The starting design is an antibody Fv directed at replication factor A protein 3 from Mucorales. Its structures and binding changes are all computational predictions, not laboratory observations.

Target sequence: MDKPTPRINSSLREKYIGQTVRVIGKLVSLSGDTAVLESTDNGQILVHVNGESRWGTDYIEVIGQVEPDFTLKEFKTTNLGNDFS

Starting design, numbered sequentially along each chain: VH: EVQLQESGPSLVKPSQTLSLTCSVTGDSISRNAWSWIRKFPGNKLEYMGYIGIHGSTYYHPSLKSRISITRDTSKNQYYLQLNSVTTEDTATYYCARWDDDYWGQGTSVTVSS VL: DIVLTQSPATLSVTPGDSVSLSCRASQSIGSFLHWYQQKSHESPRLLIKYASQSISGIPSRFSGSGSGTDFTLSINSVETEDFGMYFCQQAFSSTQTFGGGTKLEIK

Here is the predicted structure of the unmutated complex.
């Protein structure tokens, strides 16, 4: 296994700038080309969506790159359903 | 054009429940997230909480034991309920679309015996 | 809670002056900072979101800059309709907070 994608919460974003990460969050808002997730530590994560992603459930896993402004550039989403954990 | 309007009582007695309604036109309540914010005398703003696009909620920890935000998508309305009010809850209450430029006009609520 | 400190508390200007309003966060919040204007007897009006993103319908004389802990709202060539309160808001945490405001008054 070469390099598993780390799962982080919102507080760790600064340490992972430029890296691809996994974030699980609760969908708060979806508008145009952005989504906002509430991370497990109650941080807000702005996701720049790739336009083809489906955001159909309350809980979403996002794989994306952490940007210097603490936003996430989305590569892939996975709908996790409407129950937590 | 999206418009929000708060309605409810302007005077509530201590220990009672404050109930406010936000009526939304020009947008579907189910397609967005919606907030309640209040402004105290002296121009201090407090973010109270929100209801998200799928109906889940977040509440400010200082209010969590006595706040409820709900919605009725068939009426295109969402609601604030604040239990056990005190005079410190006297404020102008705003409904607003989540982090957006659409706010209601505000409704002044006084908590007084 | 994340504390936002706005300065100055009051700023008196002549129309045509250019001004800068400061907002400082108690911890790094990336670019998760919004600016609002509130005139007397009006609701807050969003001017800038995410530190520097422009809002449709807001005059171009308003601009935002900064990241991390130090943020600035700039108004180039203040007009008489600009007086009122200015608030910053952080959206880094679900426990969102507002600054105490800067009052811009026409001299």
């Amino acid at each position: 296994m070469d390099k598993p994608t780390p799962r982080i919460n919102s507080s760790l974003r600064e340490k992972y700038i430029g890296q691809t990460v996994r974030v699980i969050g609760k969908l708060v808002s979806l508008s145009g080309d952005t989504a906002v997730l509430e991370s497990t530590d109650n941080g807000q994560i702005l996701v720049h969506v790739n336009g083809e992603s489906r955001w159909g459930t309350d809980y979403i896993e996002v794989i994306g790159q952490v940007e210097p402004d603490f936003t996430l550039k989305e590569f892939k989403t996975t709908n996790l359903g409407n129950d937590f954990s | 054009e999206v418009q929000l309007q708060e309605s409810g009582p302007s005077l509530v007695k201590p220990s009672q429940t404050l109930s406010l309604t936000c009526s939304v036109t020009g947008d579907s309540i189910s397609r967005n997230a919606w907030s309640w914010i209040r402004k105290f005398p002296g121009n201090k703003l407090e973010y109270m909480g929100y209801i998200g696009i799928h109906g889940s909620t977040y509440y400010h920890p200082s209010l969590k034991s006595r706040i409820s935000i709900t919605r009725d998508t068939s009426k295109n309305q969402y609601y604030l309920q604040l239990n056990s009010v005190t005079t410190e809850d006297t404020a102008t209450y705003y409904c607003a679309r989540w982090d957006d430029d659409y706010w209601g006009q505000g409704t002044s609520v006084t908590v007084s015996s | 809670d994340i504390v936002l400190t706005q300065s100055p508390a009051t700023l008196s200007v002549t129309p045509g002056d250019s001004v800068s309003l400061s907002c400082r966060a108690s911890q790094s919040i990336g670019s998760f900072l919004h600016w609002y204007q509130q005139k007397s007897h009006e609701s807050p009006r969003l001017l800038i979101k995410y530190a520097s993103q422009s809002i449709s319908g807001i005059p171009s004389r308003f601009s935002g800059s900064g990241s991390g802990t130090d943020f600035t709202l700039s108004i180039n060539s203040v007009e008489t309709e600009d007086f009122g309160m200015y608030f910053c808001q952080q959206a880094f945490s679900s426990t969102q907070t507002f600054g105490g405001g800067t009052k811009l008054e026409i001299k």

The heavy chain gathers around target Val28, on a strand, and heavy-chain Ile53 bonds to it backbone to backbone. Light-chain Phe32 and Phe92 cover target Phe70, while light-chain Ser94 hydrogen-bonds to target Glu38, Asn42 and Gln44. Each round mutates the best design so far, called the baseline.

## Round 1

Light-chain S28N+F32I is predicted to bind more loosely than the baseline. In CDR-L1, Asn28 gains a hydrogen bond to target Glu14, but Ile32 abandons the ring's packing against target Leu46, Phe70 and Thr71. Losing that broad hydrophobic cover probably outweighs the new bond.

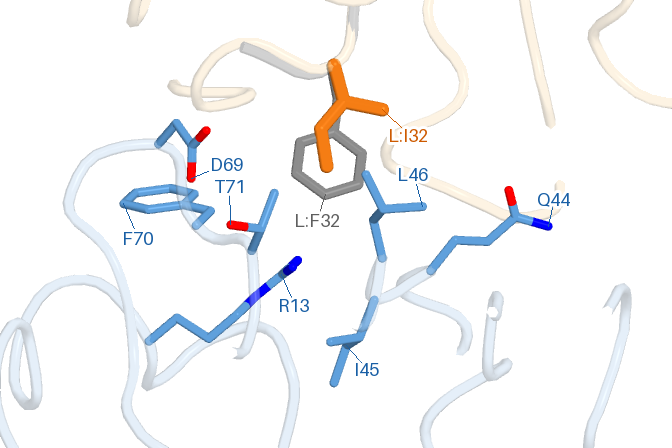
Light-chain F32I near target Leu46, Phe70 and Thr71, with the old side chain gray, the new one orange and target residues blue. Only one of the repeated predictions is pictured each time, with dashes for its possible hydrogen bonds; the text goes by what most predictions agree on, which may be fewer bonds.

## Round 2

In terms of predicted binding, light-chain A91N+F92Y is on par with the baseline. In CDR-L3, Tyr92 preserves the aromatic packing against target Arg13 and Phe70, and Asn91, like alanine, only grazes target Gln44.

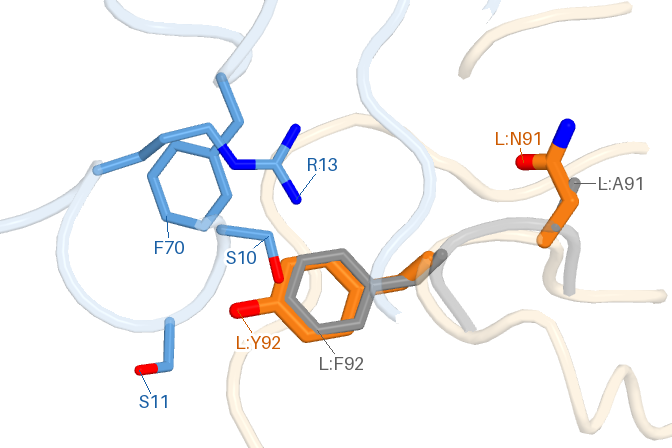
Light-chain A91N+F92Y near target Arg13 and Phe70.

## Round 3

With heavy-chain I53V plus light-chain I29M, affinity is expected to stay put. Heavy-chain Val53, still branched and hydrophobic, keeps its hold on target Leu27 and Val28 and adds Ser29. Light-chain position 29 remains at the fringe of target Phe70.

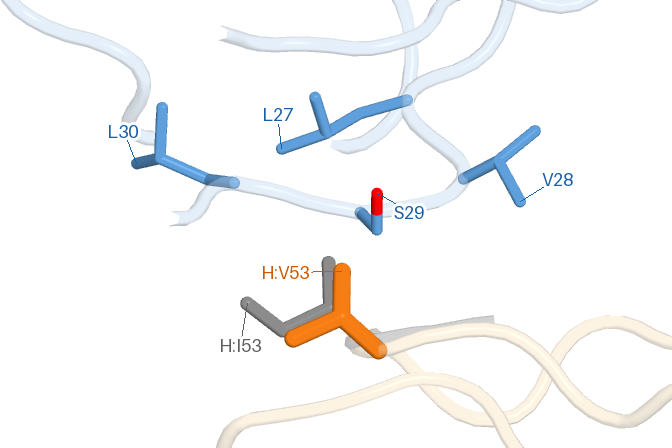
Heavy-chain I53V beside target Leu27, Val28 and Ser29.

## Round 4

For light-chain I29F+S94N, predicted binding deteriorates sharply, and no reliable pose emerges. Light-chain Ser94 fits a small hydroxyl among target Glu38, Asn42 and Gln44, where an amide may be too large. The bulky light-chain Phe29 could also distort its loop.

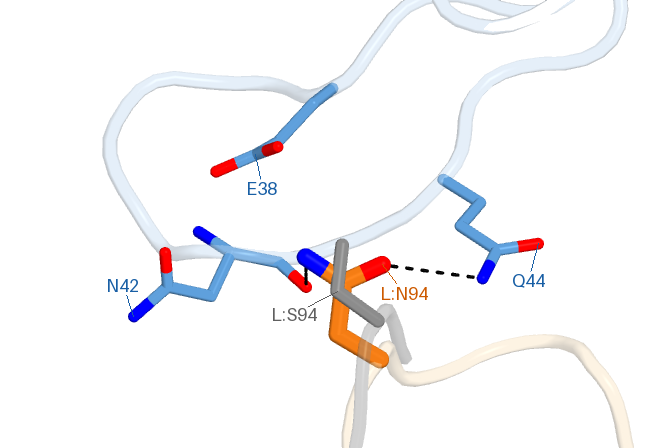
Light-chain S94N with target Glu38, Asn42 and Gln44.

## Round 5

The computed affinity of heavy-chain Y50Q+W98Y matches the baseline. Gln50 in CDR-H2 still packs against target Val28 but gives up the hydrogen bond to Glu38. Tyr98 in CDR-H3 keeps a ring over target Val28 and Val36 and hydrogen-bonds to Gln44, perhaps compensating.

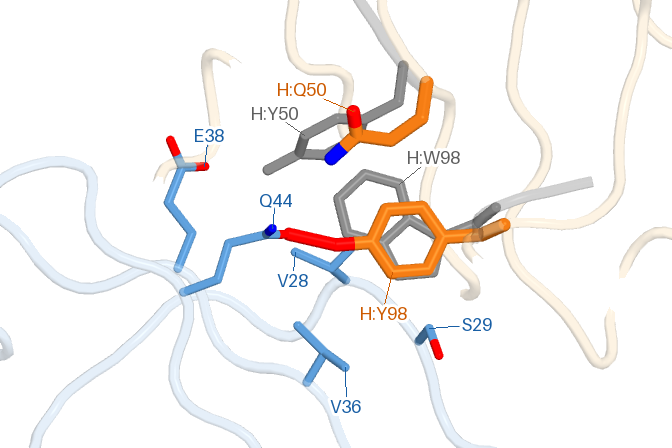
Heavy-chain Y50Q+W98Y around target Val28, Val36, Glu38 and Gln44.

## Round 6

Light-chain F92P+S93N is predicted to bind far more loosely, with no dependable placement on the target. Proline removes the ring that lies against target Arg13 and Phe70, and may disturb the backbone bond to Gln44. The replaced light-chain Ser93 makes only glancing contact.

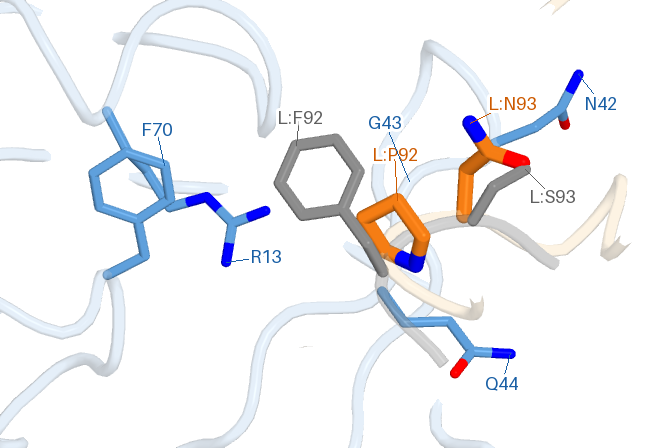
Light-chain F92P+S93N near target Arg13, Gln44 and Phe70.

## Round 7

Heavy-chain A33V plus light-chain S93T makes a much inferior binder in the model, and its pose is uncertain. Heavy-chain Ala33 in CDR-H1 already meets target Val28, so valine may crowd it. Threonine likewise adds branching beside target Asn42 to Gln44, and either mutation could be responsible.

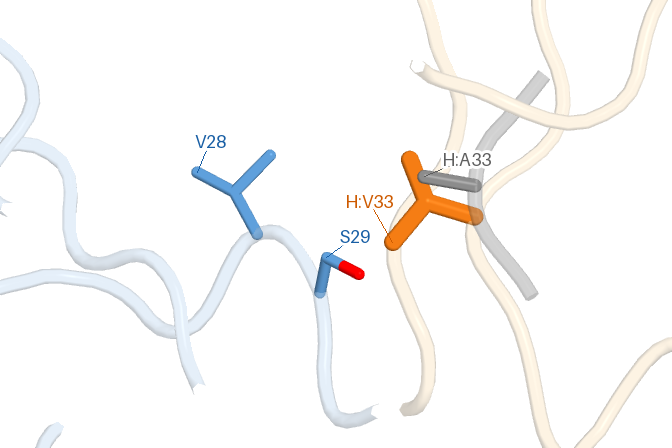
Heavy-chain A33V beside target Val28 and Ser29.

## Round 8

With light-chain S93N+Q96N, affinity is expected to increase, and the pair becomes the baseline. Light-chain Gln96 has no stable target contact, whereas the shorter Asn96 hydrogen-bonds to target Gln44, as the backbone of light-chain Ala91 now does. Light-chain Asn93 stays peripheral, so a better-placed amide at 96 is the likelier, though unproven, cause.

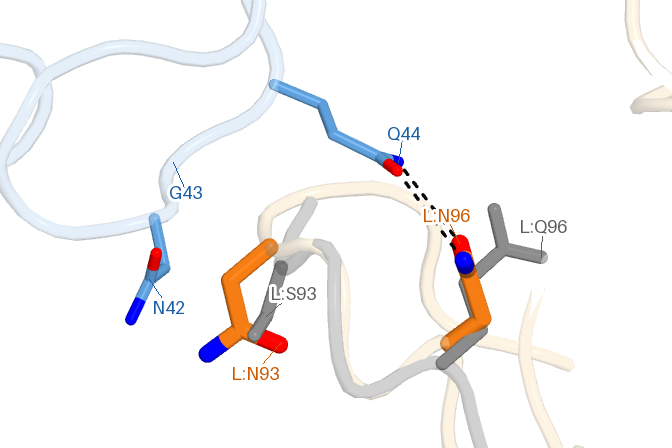
Light-chain S93N+Q96N along target Asn42, Gly43 and Gln44.

## Round 9

For light-chain F92A+N93M, predicted binding falls steeply, leaving no trustworthy pose. Alanine cannot span target Arg13 and Phe70 as the ring does, and methionine brings a long nonpolar side chain to the polar stretch around target Asn42. Both may contribute.

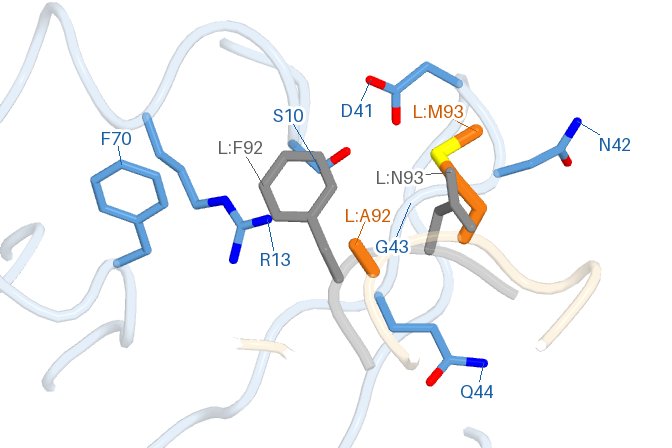
Light-chain F92A+N93M near target Arg13, Asn42, Gln44 and Phe70.

## Round 10

Computed affinity declines greatly with heavy-chain Y58K plus light-chain G30R, and the complex cannot be modelled with confidence. The original residues merely brush target Glu38 and Asp69, respectively. Nearby acids evidently do not guarantee a benefit from positive charge, and the light-chain loop may need glycine's compactness or flexibility.

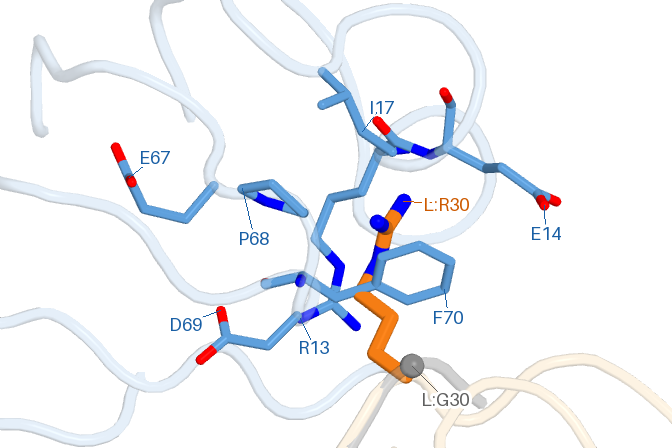
Light-chain G30R, overlaid on the baseline pose, near target Asp69 and Phe70.

## Round 11

Light-chain F32Y+F92A is predicted to be looser than the baseline. Tyr32 extends its packing to target Arg13 and Ile45 and hydrogen-bonds to Arg13 and the Leu46 and Phe70 backbones. Light-chain Ala92 retains only its backbone bond to target Gln44. Richer contacts nearby apparently cannot replace the missing ring.

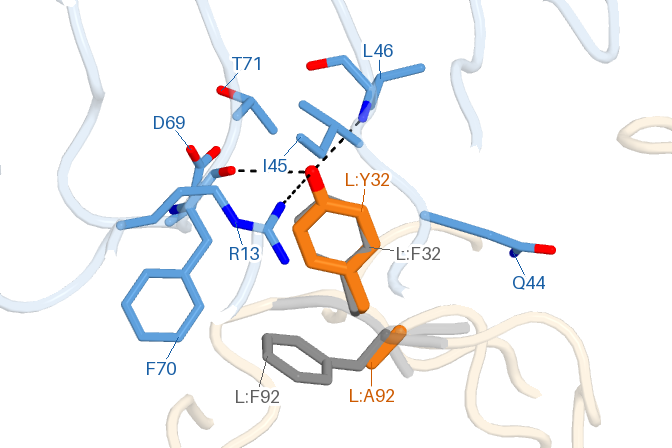
Light-chain F32Y+F92A with target Arg13, Ile45, Leu46 and Phe70.

## Round 12

In terms of predicted binding, heavy-chain Y50D plus light-chain G30I is far inferior, with no convincing pose. Aspartate puts a negative charge where tyrosine bonds to target Glu38, inviting repulsion. Light-chain Gly30, near target Phe70, again gains a large side chain, another possible cause.

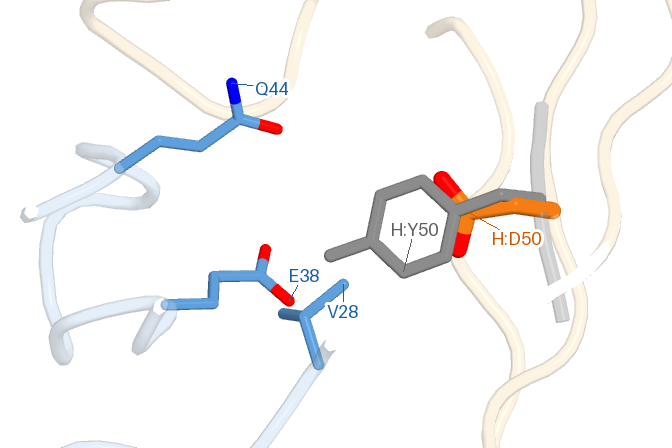
Heavy-chain Y50D, overlaid on the baseline pose, near target Val28 and Glu38.

## Round 13

With light-chain A91Q+N93Q, affinity is expected to drop substantially. Position 91 keeps its backbone hydrogen bond to target Gln44, and position 93 gains one. These contacts do not explain the decline, although longer side chains might strain CDR-L3.

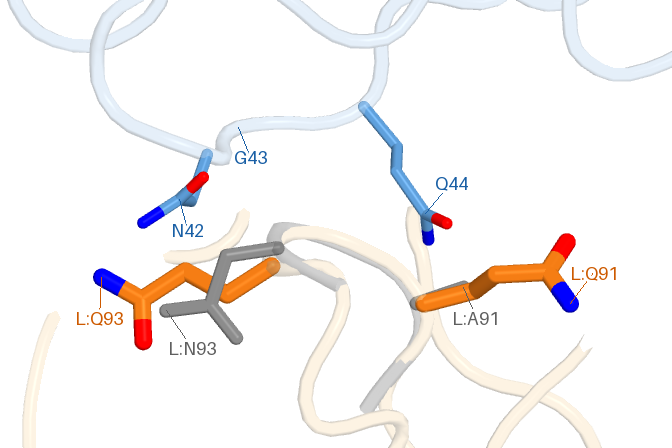
Light-chain A91Q+N93Q along target Asn42, Gly43 and Gln44.

## Round 14

For heavy-chain G52A plus light-chain F92Y, predicted binding improves, and both mutations carry forward. Heavy-chain Ala52 sets a methyl group against target Val28, which glycine scarcely reaches. Light-chain Tyr92 keeps the existing contacts with target Arg13, Gln44 and Phe70. Its appearance in the neutral pair of round 2 suggests that alanine supplies the gain, but neither mutation is tested alone.

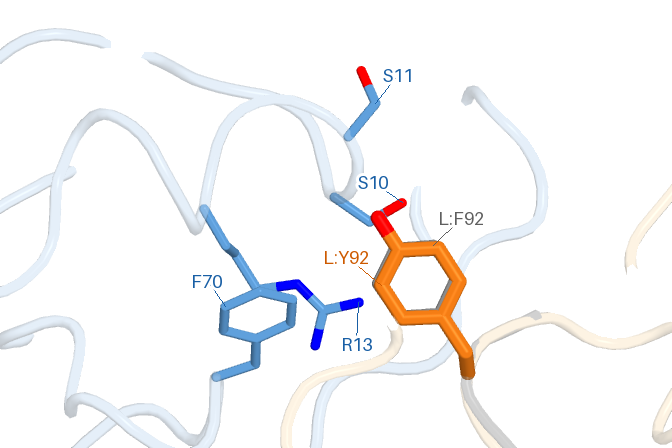
Light-chain F92Y near target Arg13 and Phe70.

## Round 15

The computed affinity of light-chain Y92L+N96Q falls far below the baseline. Leu92 keeps its backbone bond but no longer packs against target Arg13 or Phe70, suggesting that hydrophobicity cannot substitute for a flat ring. Restoring light-chain Gln96 also forfeits that position's hydrogen bond to target Gln44.

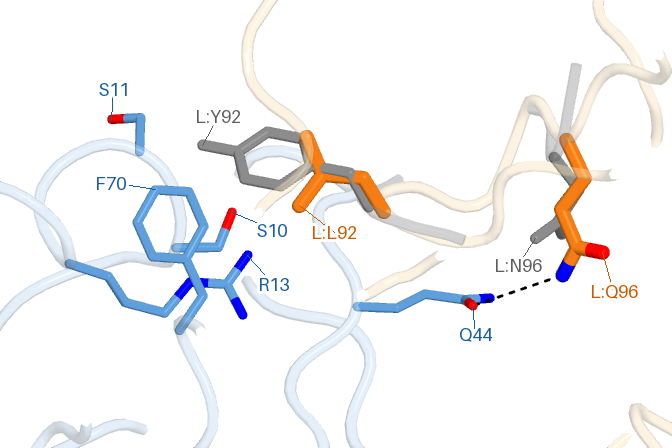
Light-chain Y92L+N96Q with target Arg13, Gln44 and Phe70.

## Round 16

Heavy-chain I53Q plus light-chain N93I is predicted to bind much less tightly. Heavy-chain Gln53 gains a hydrogen bond to the target Leu30 backbone but loses its packing on Leu27 and Val28, which valine preserves in round 3. This site probably prefers nonpolar contact, though light-chain Ile93, still peripheral, may share the cost.

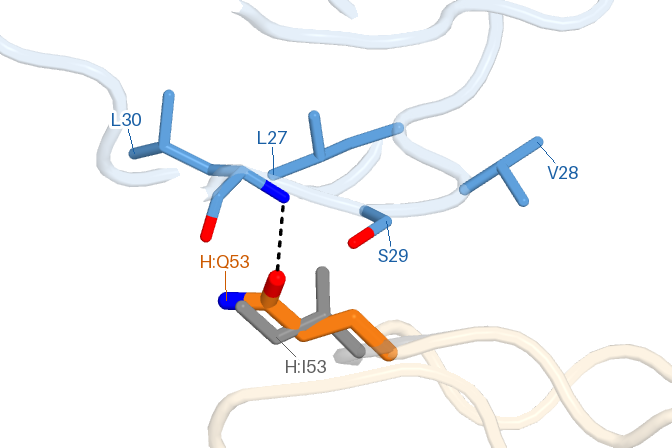
Heavy-chain I53Q beside target Leu27, Val28 and Leu30.

## Round 17

Heavy-chain W98F plus light-chain T95P makes a superior binder in the model and becomes the baseline. Heavy-chain Phe98 trades packing on target Ser29 and Gln44 for Val36 while keeping Val28, a plausible nonpolar match. Light-chain position 95 has no lasting target contact before or after, so any help from proline probably comes through stiffening CDR-L3.

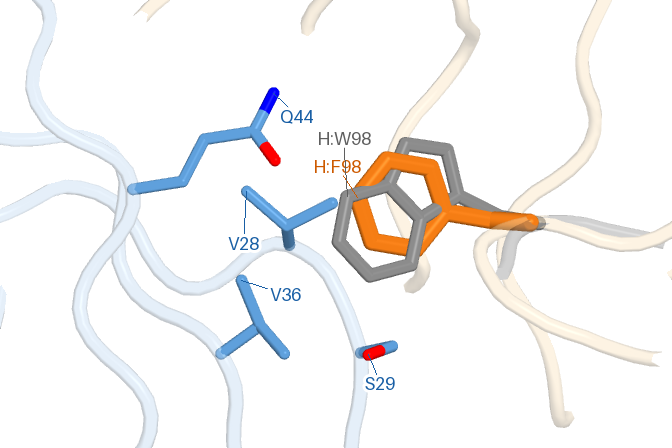
Heavy-chain W98F with target Val28, Ser29, Val36 and Gln44.

## Round 18

With heavy-chain Y50N+T57Y, affinity is expected to decrease markedly. Asn50 loses the bond to target Glu38 and almost all contact with Val28, while position 57 still only skims target Lys26. Since glutamine also loses that bond in round 5 without a predicted penalty, the lost packing is the likelier explanation.

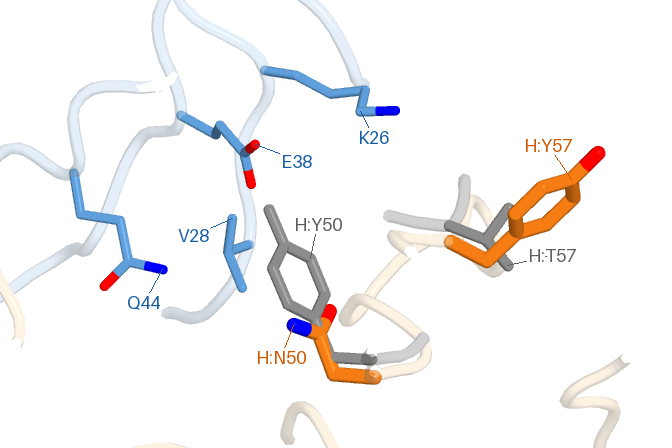
Heavy-chain Y50N+T57Y near target Lys26, Val28 and Glu38.

## What the target asks of a binder

The best design comes from round 17 and combines heavy-chain G52A+W98F with light-chain F92Y+S93N+T95P+Q96N. Its interface is modelled with confidence, and it is predicted to bind far better than the starting design.

Final sequence: VH: EVQLQESGPSLVKPSQTLSLTCSVTGDSISRNAWSWIRKFPGNKLEYMGYIAIHGSTYYHPSLKSRISITRDTSKNQYYLQLNSVTTEDTATYYCARFDDDYWGQGTSVTVSS VL: DIVLTQSPATLSVTPGDSVSLSCRASQSIGSFLHWYQQKSHESPRLLIKYASQSISGIPSRFSGSGSGTDFTLSINSVETEDFGMYFCQQAYNSPNTFGGGTKLEIK

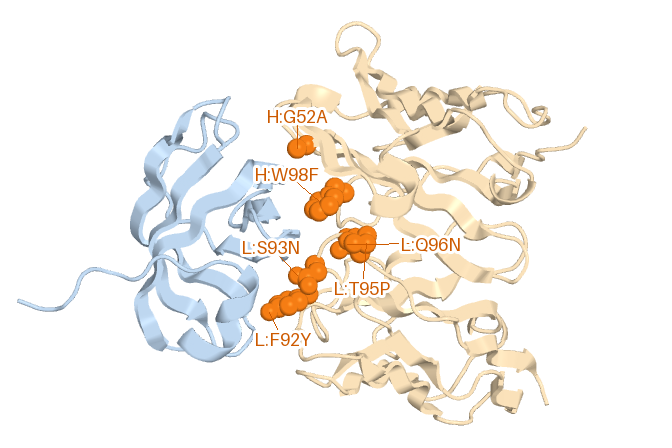
The final complex, with the target pale blue, the binder pale orange and side chains that differ from the start as orange spheres.

Around target Val28, the predictions favor close, largely nonpolar packing: alanine at heavy-chain 33 and 52, isoleucine or valine at 53, an aromatic ring at 98, and a side chain long enough to reach from 50, such as tyrosine. Around target Arg13, Leu46 and Phe70, they favor aromatic rings at both light-chain 32 and 92. Target Glu38, Asn42 and Gln44 appear to suit compact hydrogen-bonding partners, namely light-chain Ser94 and Asn96.

The predictions disfavor giving up either light-chain ring, placing a short polar or acidic residue at heavy-chain 50, and trading hydrophobic packing for a hydrogen bond. They also warn against bulk at light-chain Gly30 and anything but serine or asparagine at light-chain 93, although all these lessons rest on paired mutations.